# Side-chain changes in a minibinder against thiosulfate sulfurtransferase PspE

The target is thiosulfate sulfurtransferase PspE: MKHITIDALQDALQTGTEAHIIDVRTPEEFNEGHIKGAKNIPLDTIPASVDSFNDEDEYIIICKRGGRALQAAEYLDNEHLNITVVDQGMDDWKGEITK

The starting binder is: SKGEERRLKIELKKKIRTLTFQAMFPPPDKGDLSKEEQKEIVEKNKELFKKFMDLQSEYVNLIEKGPYEDLIKIFEEFLKKLEILTEELKKKQQ

In silico complex, binder last:
Amino acid sequence: MKHITIDALQDALQTGTEAHIIDVRTPEEFNEGHIKGAKNIPLDTIPASVDSFNDEDEYIIICKRGGRALQAAEYLDNEHLNITVVDQGMDDWKGEITK
Amino acid sequence: SKGEERRLKIELKKKIRTLTFQAMFPPPDKGDLSKEEQKEIVEKNKELFKKFMDLQSEYVNLIEKGPYEDLIKIFEEFLKKLEILTEELKKKQQ
């Protein structure tokens, strides 16, 4: 699976790159602020959500500090999905936040 | 009925995936591990995690192909094998 830094993600989004961003934090964490356009799939629901992912799309997985994102990404990569995991997380995000 | 069988297959496959994930990554005291901390855990348990995923794949397939009357028995067999792998993981972490 591929890896991206939080800063590289921010740069890509600022250039107008569209991305499938999956935020695996709790709904409470997500509602306090998230990257614009990100979809919340809490970590514990990732296995039940496998069939909602599209084999043809790249998914960028983010959480608070990178640990939950790696668990989700490891599982989804083993399901043969196209996964990129963010090395850091929302604690290091310096871009725009949406609620 | 065919509708009942289809719904049970869907539900059991979801349970197999959910239980496998929970066994591989039990809820921590904190869910805020850094990527580096989690990376070390994944690397240490790489061989066992492959066994968990192989077990999941086998039983998702058996549920999909199994006749309706056998589905609960197939799921019970999965639970027994999952428990064995879970105990192996716990011993490795001691």

Every structure and outcome here is computed, with a model's judgment of the interface standing in for an assay.

## Arg17Leu

Is Arg17Leu a gain-of-affinity substitution? No, predicted affinity falls sharply. In the binder's first helix, Arg17 rests against target Pro47 and forms a salt bridge with target Glu79. With leucine there, the model cannot place the binder reliably. Leucine has neither arginine's reach nor its charge, so the missing ion pair is a likely cause. The starting binder remains the parent sequence, the best design so far and the basis for the next step.

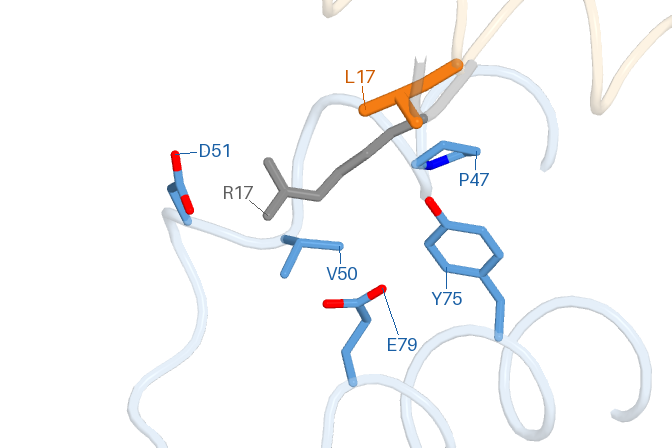
Arg17Leu, with the old side chain in gray, the new one in orange, and target Pro47, Val50, Asp51, Tyr75 and Glu79 in blue. Each close-up shows one of several predicted models, with close polar atoms joined by dashes; the text counts only contacts that most of the models share.

## Phe25Trp

Does Phe25Trp weaken binding? Yes, in the prediction it does. Either ring at this binder loop position lies against target Gln71. With tryptophan, however, binder Gln38 loses its hydrogen bond to that residue, while binder Lys39 gains contact with target Leu70. The larger ring may disturb the fit nearby, and phenylalanine stays.

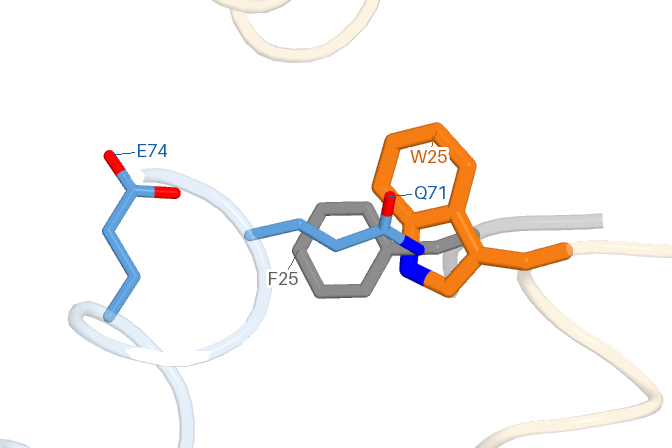
Phe25Trp beside target Gln71 and Glu74.

## Asp29Glu

Would you expect Asp29Glu to loosen this binder's hold on the target? No, the modelled hold tightens. Neither acid makes a lasting target contact from this loop position, and a backbone hydrogen bond between binder Lys35 and target Arg65 actually disappears. The contacts do not explain the gain. Asp29Glu joins the parent sequence.

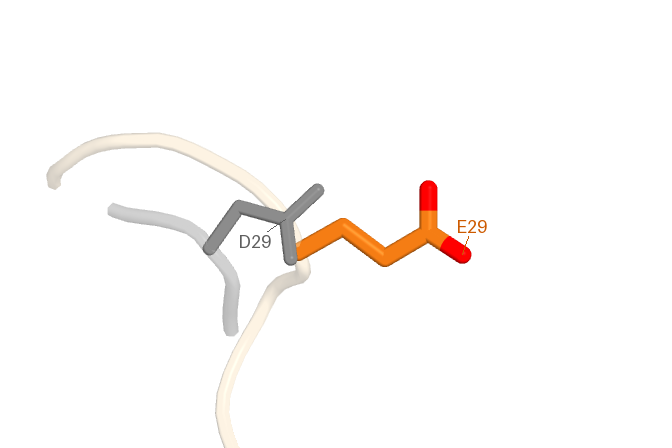
Asp29Glu, with no target residue near enough to draw.

## Phe21Trp

Is there any binding benefit from Phe21Trp? None, it is a severe predicted liability. From the first helix, binder Phe21 nestles among target Leu43, Pro47, Gln71 and Tyr75, and tryptophan touches the same residues. Elsewhere, binder Glu37 gains a salt bridge to target Arg65, but binder Phe25 and Asp32 stop fitting against target Glu74 and Arg68, respectively, and binder Gln38 loses its hydrogen bond to target Gln71. The extra bulk may shift how the binder sits, and the change is dropped.

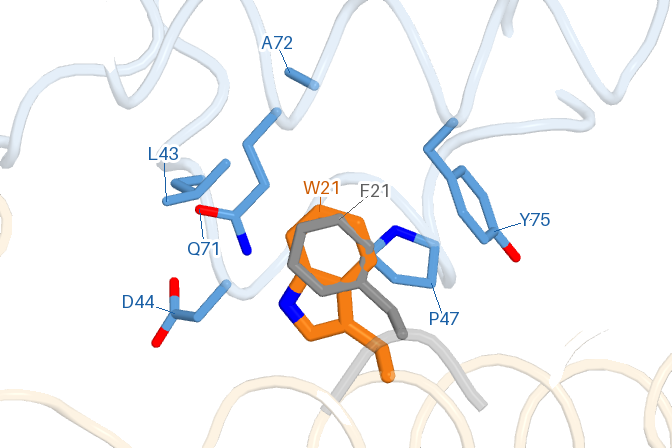
Phe21Trp among target Leu43, Asp44, Pro47, Gln71, Ala72 and Tyr75.

## Gln56Val

Does Gln56Val raise affinity? No, it greatly reduces computed affinity. In the binder's second helix, Gln56 lies against target Tyr75 and hydrogen-bonds to both that tyrosine and target Glu79. The valine variant yields no dependable model of the complex. A short, nonpolar side chain cannot make either bond, which plausibly accounts for the loss. Glutamine stays.

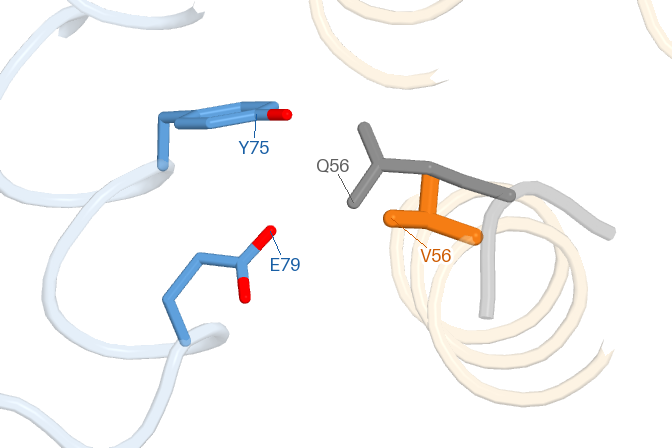
Gln56Val with target Tyr75 and Glu79.

## Gln56Ile

Does Gln56Ile weaken binding? Yes, predicted binding is far weaker. Isoleucine preserves the contact with target Tyr75 but makes neither of glutamine's hydrogen bonds. Binder Phe25 and Asp32 also lose packing, although binder Arg17 and Lys35 pick up contacts. Simply covering the tyrosine appears insufficient, and the parent sequence stands.

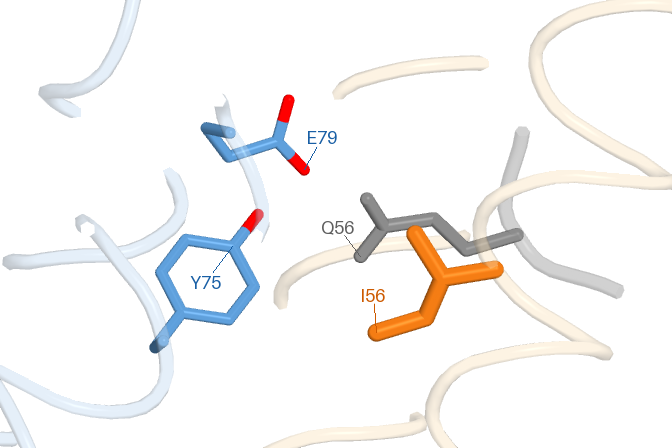
Gln56Ile with target Tyr75 and Glu79.

## Met53Val

Would you expect Met53Val to loosen the binder's hold? Yes, in the model it loosens considerably. Binder Met53 reaches from the second helix to target Tyr75 and Asn78, whereas valine only grazes the asparagine. Binder Phe25 and Asp32 lose packing as well. Methionine's long, flexible chain probably spans a gap that valine cannot, and it is retained.

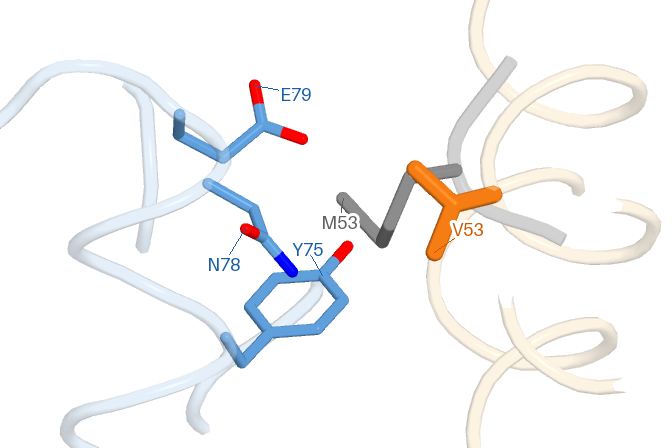
Met53Val near target Tyr75, Asn78 and Glu79.

## Phe25Asn

Does Phe25Asn bring any binding benefit? None, it is a predicted liability. In the current parent sequence, Phe25 touches target Gln71 and Glu74. Asparagine keeps the first contact and adds a hydrogen bond there, but gives up the second. Binder Arg17 also slips off target Pro47 and Val50, amid other gains and losses. Since tryptophan fares worse too, the site seems to suit a ring of phenylalanine's size, which stays.

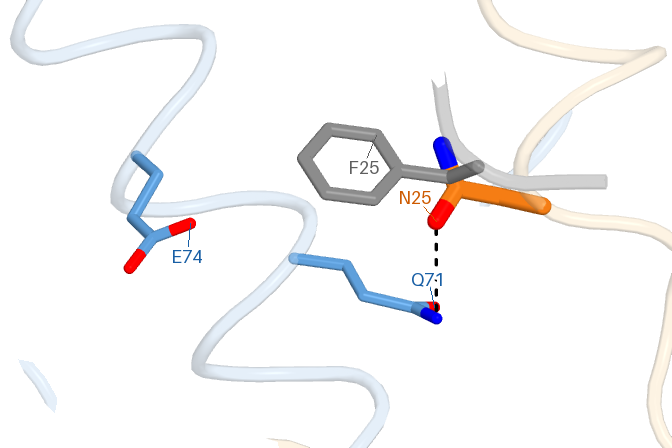
Phe25Asn beside target Gln71 and Glu74.

## Phe52Ala

Is Phe52Ala a gain-of-affinity substitution? Yes, predicted affinity improves. This position lies in the binder's second helix, next to Met53, yet neither phenylalanine nor alanine consistently touches the target. Alanine generally favors helices and might help this one, but the contacts offer no explanation. The parent sequence now carries Asp29Glu + Phe52Ala.

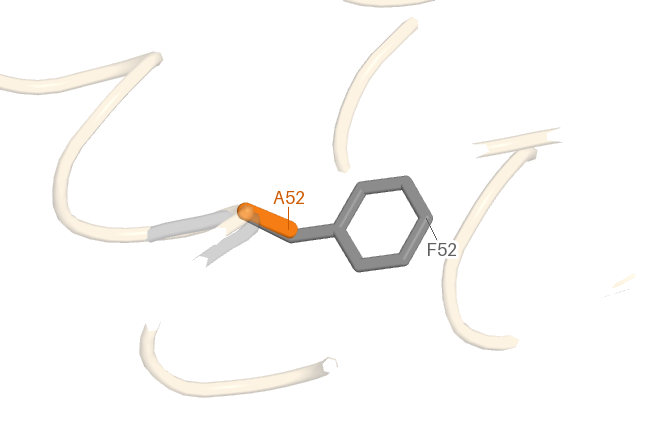
Phe52Ala, with no target residue close enough to show.

## Met24Glu

Does Met24Glu weaken binding? Yes, modelled binding drops steeply. Met24, in the binder's first helix, only brushes target Tyr75, and glutamate finds no steady partner. Meanwhile, binder Phe25 loses target Glu74 and binder Met53 loses target Glu79. A negative charge may be poorly tolerated near this acidic stretch of target helix, so even a light contact can mark a sensitive position. Methionine stays.

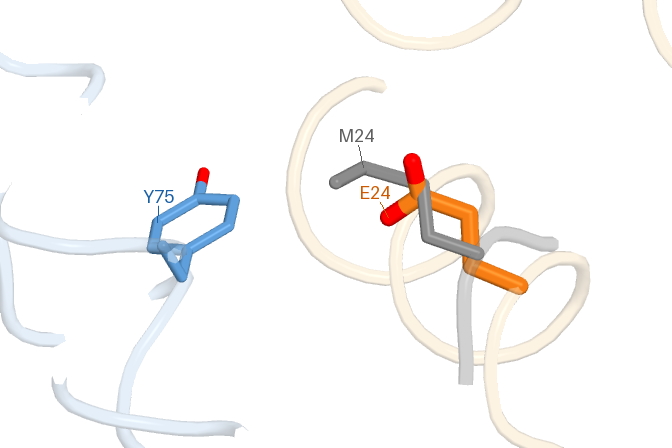
Met24Glu near target Tyr75.

## Phe21Trp with Asp29Glu + Phe52Ala

Is there any binding benefit from Phe21Trp in this newer parent sequence? None, the predicted penalty is again large. Tryptophan keeps phenylalanine's partners, but binder Gln38 loses its hydrogen bond to target Gln71, and binder Phe25 and Met53 part from target Glu74 and Glu79, respectively. Phe52Ala apparently does not make room for the bigger ring, and the change is set aside.

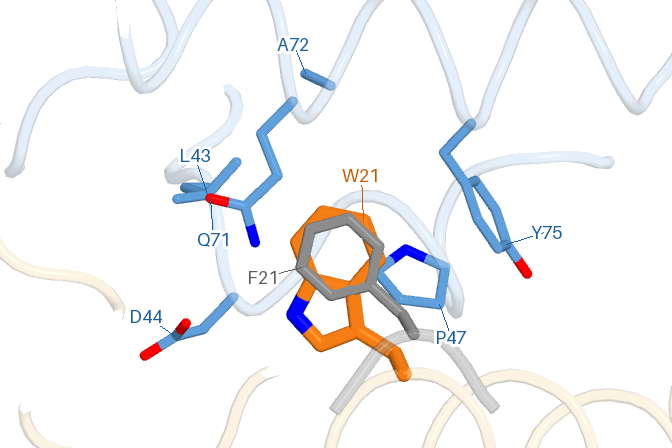
Phe21Trp surrounded by target Leu43, Asp44, Pro47, Gln71, Ala72 and Tyr75.

## Phe21Met

Would you expect Phe21Met to loosen the hold on the target? Yes, the computed hold is much looser. Methionine still meets target Leu43, Pro47, Gln71 and Tyr75, though the backbone hydrogen bond from binder Leu33 to target Gly67 is lost. Touching the same residues need not mean fitting them equally well. With tryptophan also disfavored, the site probably needs the size and flat shape of phenylalanine, which is kept.

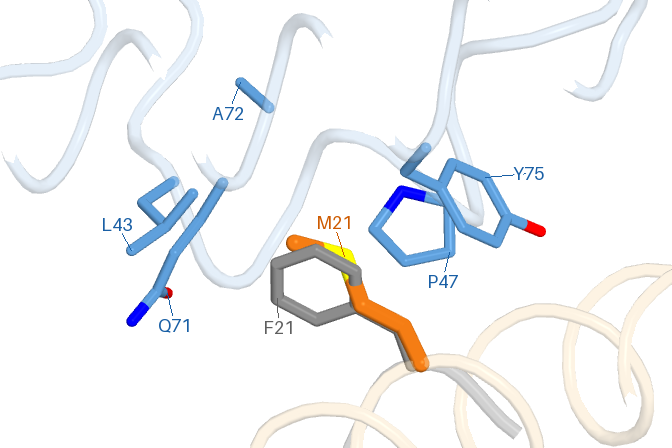
Phe21Met among target Leu43, Pro47, Gln71, Ala72 and Tyr75.

## Gln56His

Does Gln56His increase affinity? No, predicted affinity is far lower. Like glutamine, histidine leans on target Tyr75 and hydrogen-bonds to it and to target Glu79. However, that glutamate loses its salt bridge with binder Arg17 and its contact with binder Met53, while binder Lys35 regains a backbone bond to target Arg65. Taken with valine and isoleucine, this suggests the position needs hydrogen bonds in a geometry that leaves its neighbors undisturbed. Glutamine remains.

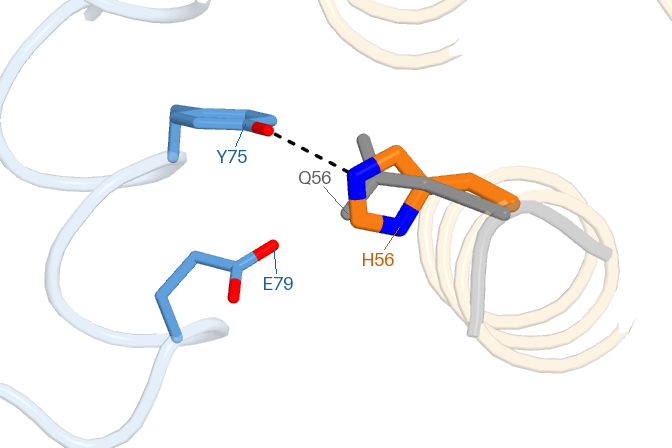
Gln56His with target Tyr75 and Glu79.

## Gln38Val

Does Gln38Val weaken binding? No, it strengthens predicted binding. From the second helix, binder Gln38 sits against target Gly67, Leu70 and Gln71 and hydrogen-bonds to the last. Valine keeps that packing without the bond. Binder Lys39 now reaches target Leu70, and binder Lys35 leaves target Gly66 and bonds to the backbone of target Asp87, while the binder loop gives up hydrogen bonds to target Arg65 and Gly67. A compact nonpolar group may fit this patch well enough to outweigh those losses. The parent sequence becomes Asp29Glu + Gln38Val + Phe52Ala.

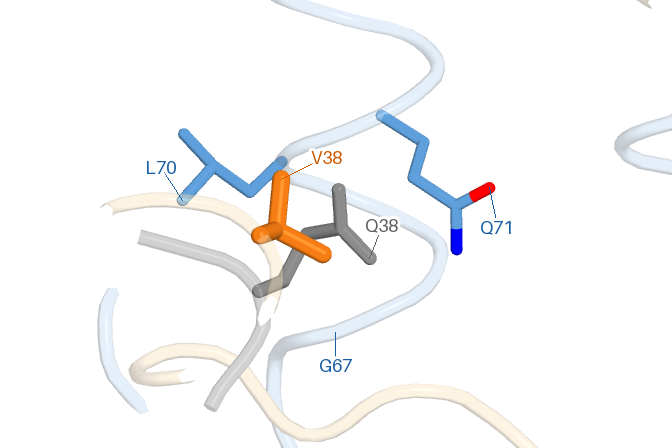
Gln38Val beside target Gly67, Leu70 and Gln71.

## Lys35Glu

Would you expect Lys35Glu to loosen the binder's grip? No, the modelled grip is about the same. Lys35, early in the binder's second helix, forms a salt bridge with target Asp87 and a hydrogen bond to its backbone. Glutamate instead rests on target Gly66, with its charge close to that same aspartate. Perhaps water screens these charges, or the new contact compensates. The change is not carried forward.

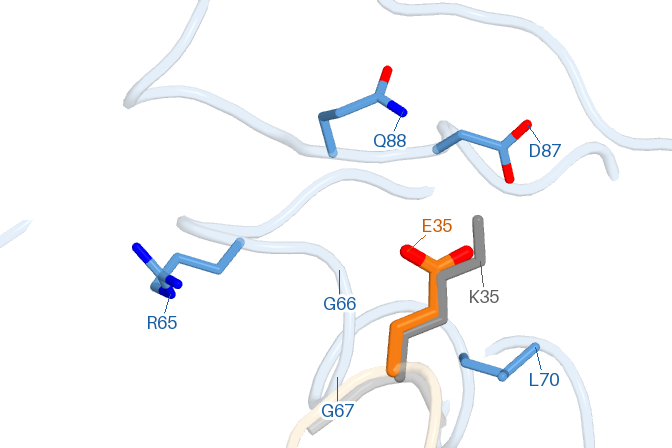
Lys35Glu near target Arg65, Gly66, Gly67, Leu70, Asp87 and Gln88.

## Val42His

Is there any binding benefit from Val42His? None, the model counts it a liability. Val42, in the binder's second helix, lies against target Glu74. Histidine keeps that contact and adds a hydrogen bond, but binder Val38 loses touch with target Gly67. The larger side chain may cost more in fit than its bond repays, and valine stays.

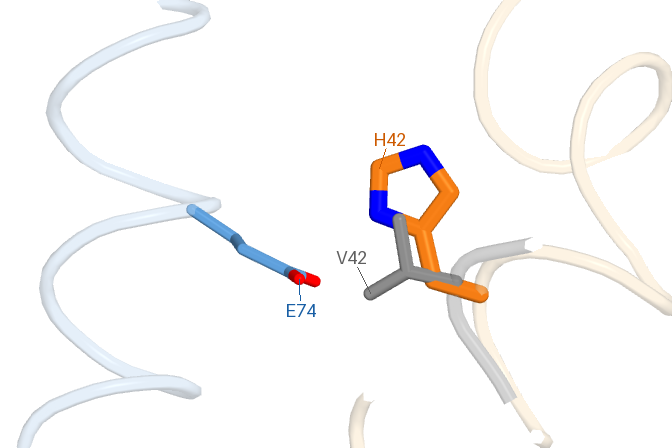
Val42His beside target Glu74.

## Leu33Asp

Is Leu33Asp a gain-of-affinity substitution? No, predicted affinity is essentially unchanged. In the binder loop, Leu33 only skims target Gly67, Arg68 and Gln71, and aspartate makes similarly faint contact with the glycine and glutamine. Binder Lys35 loses its hydrogen bond to the backbone of target Asp87 at little apparent cost. Neither side chain at position 33 seems to contribute much, and this step leaves the parent sequence as it is.

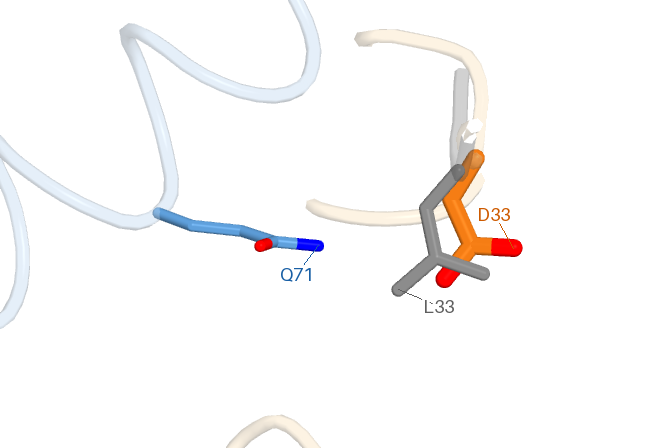
Leu33Asp near target Gln71.

## Asp29Glu + Gln38Val + Phe52Ala

The best design overall carries these three changes. It ranks far above the starting binder, and its interface is predicted with confidence.

Its sequence is: SKGEERRLKIELKKKIRTLTFQAMFPPPEKGDLSKEEVKEIVEKNKELFKKAMDLQSEYVNLIEKGPYEDLIKIFEEFLKKLEILTEELKKKQQ

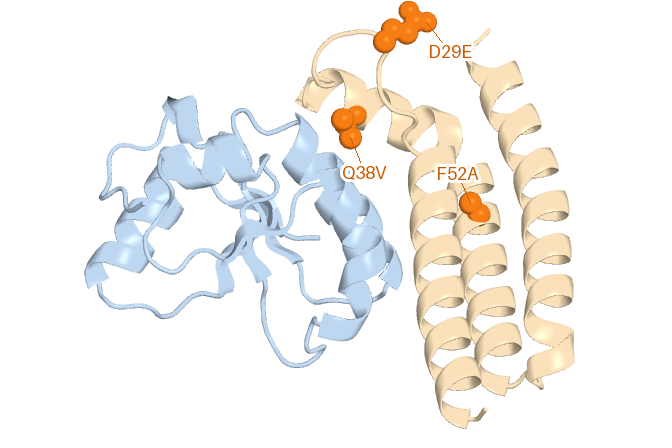
The whole final complex, with the target in pale blue, the binder in pale orange, and the side chains of Asp29Glu + Gln38Val + Phe52Ala as orange spheres.

What, then, does PspE want from a binder? The predictions favor a close fit around target Pro47, Gln71, Tyr75 and Glu79, carried by binder positions 17, 21, 53 and 56. They favor a long, positive arginine at 17 to pair with target Asp51 and Glu79, a flat phenylalanine ring at 21, a far-reaching methionine at 53, and a glutamine at 56 to hydrogen-bond with target Tyr75 and Glu79.

Around that core, the model prefers phenylalanine at binder position 25 and compact valines at 38 and 42. It also favors glutamate at 29 and alanine at 52, for reasons the contacts do not reveal, and tolerates an acid at 33 or 35.

The predictions argue against putting branched nonpolar residues at binder positions 17 and 56, shortening 53, placing an acid at 24, enlarging 42, or trading either interface phenylalanine for a bigger ring or a nonaromatic chain. An added hydrogen bond does not guarantee tighter predicted binding here, so judge each change by what happens to its neighbors as well.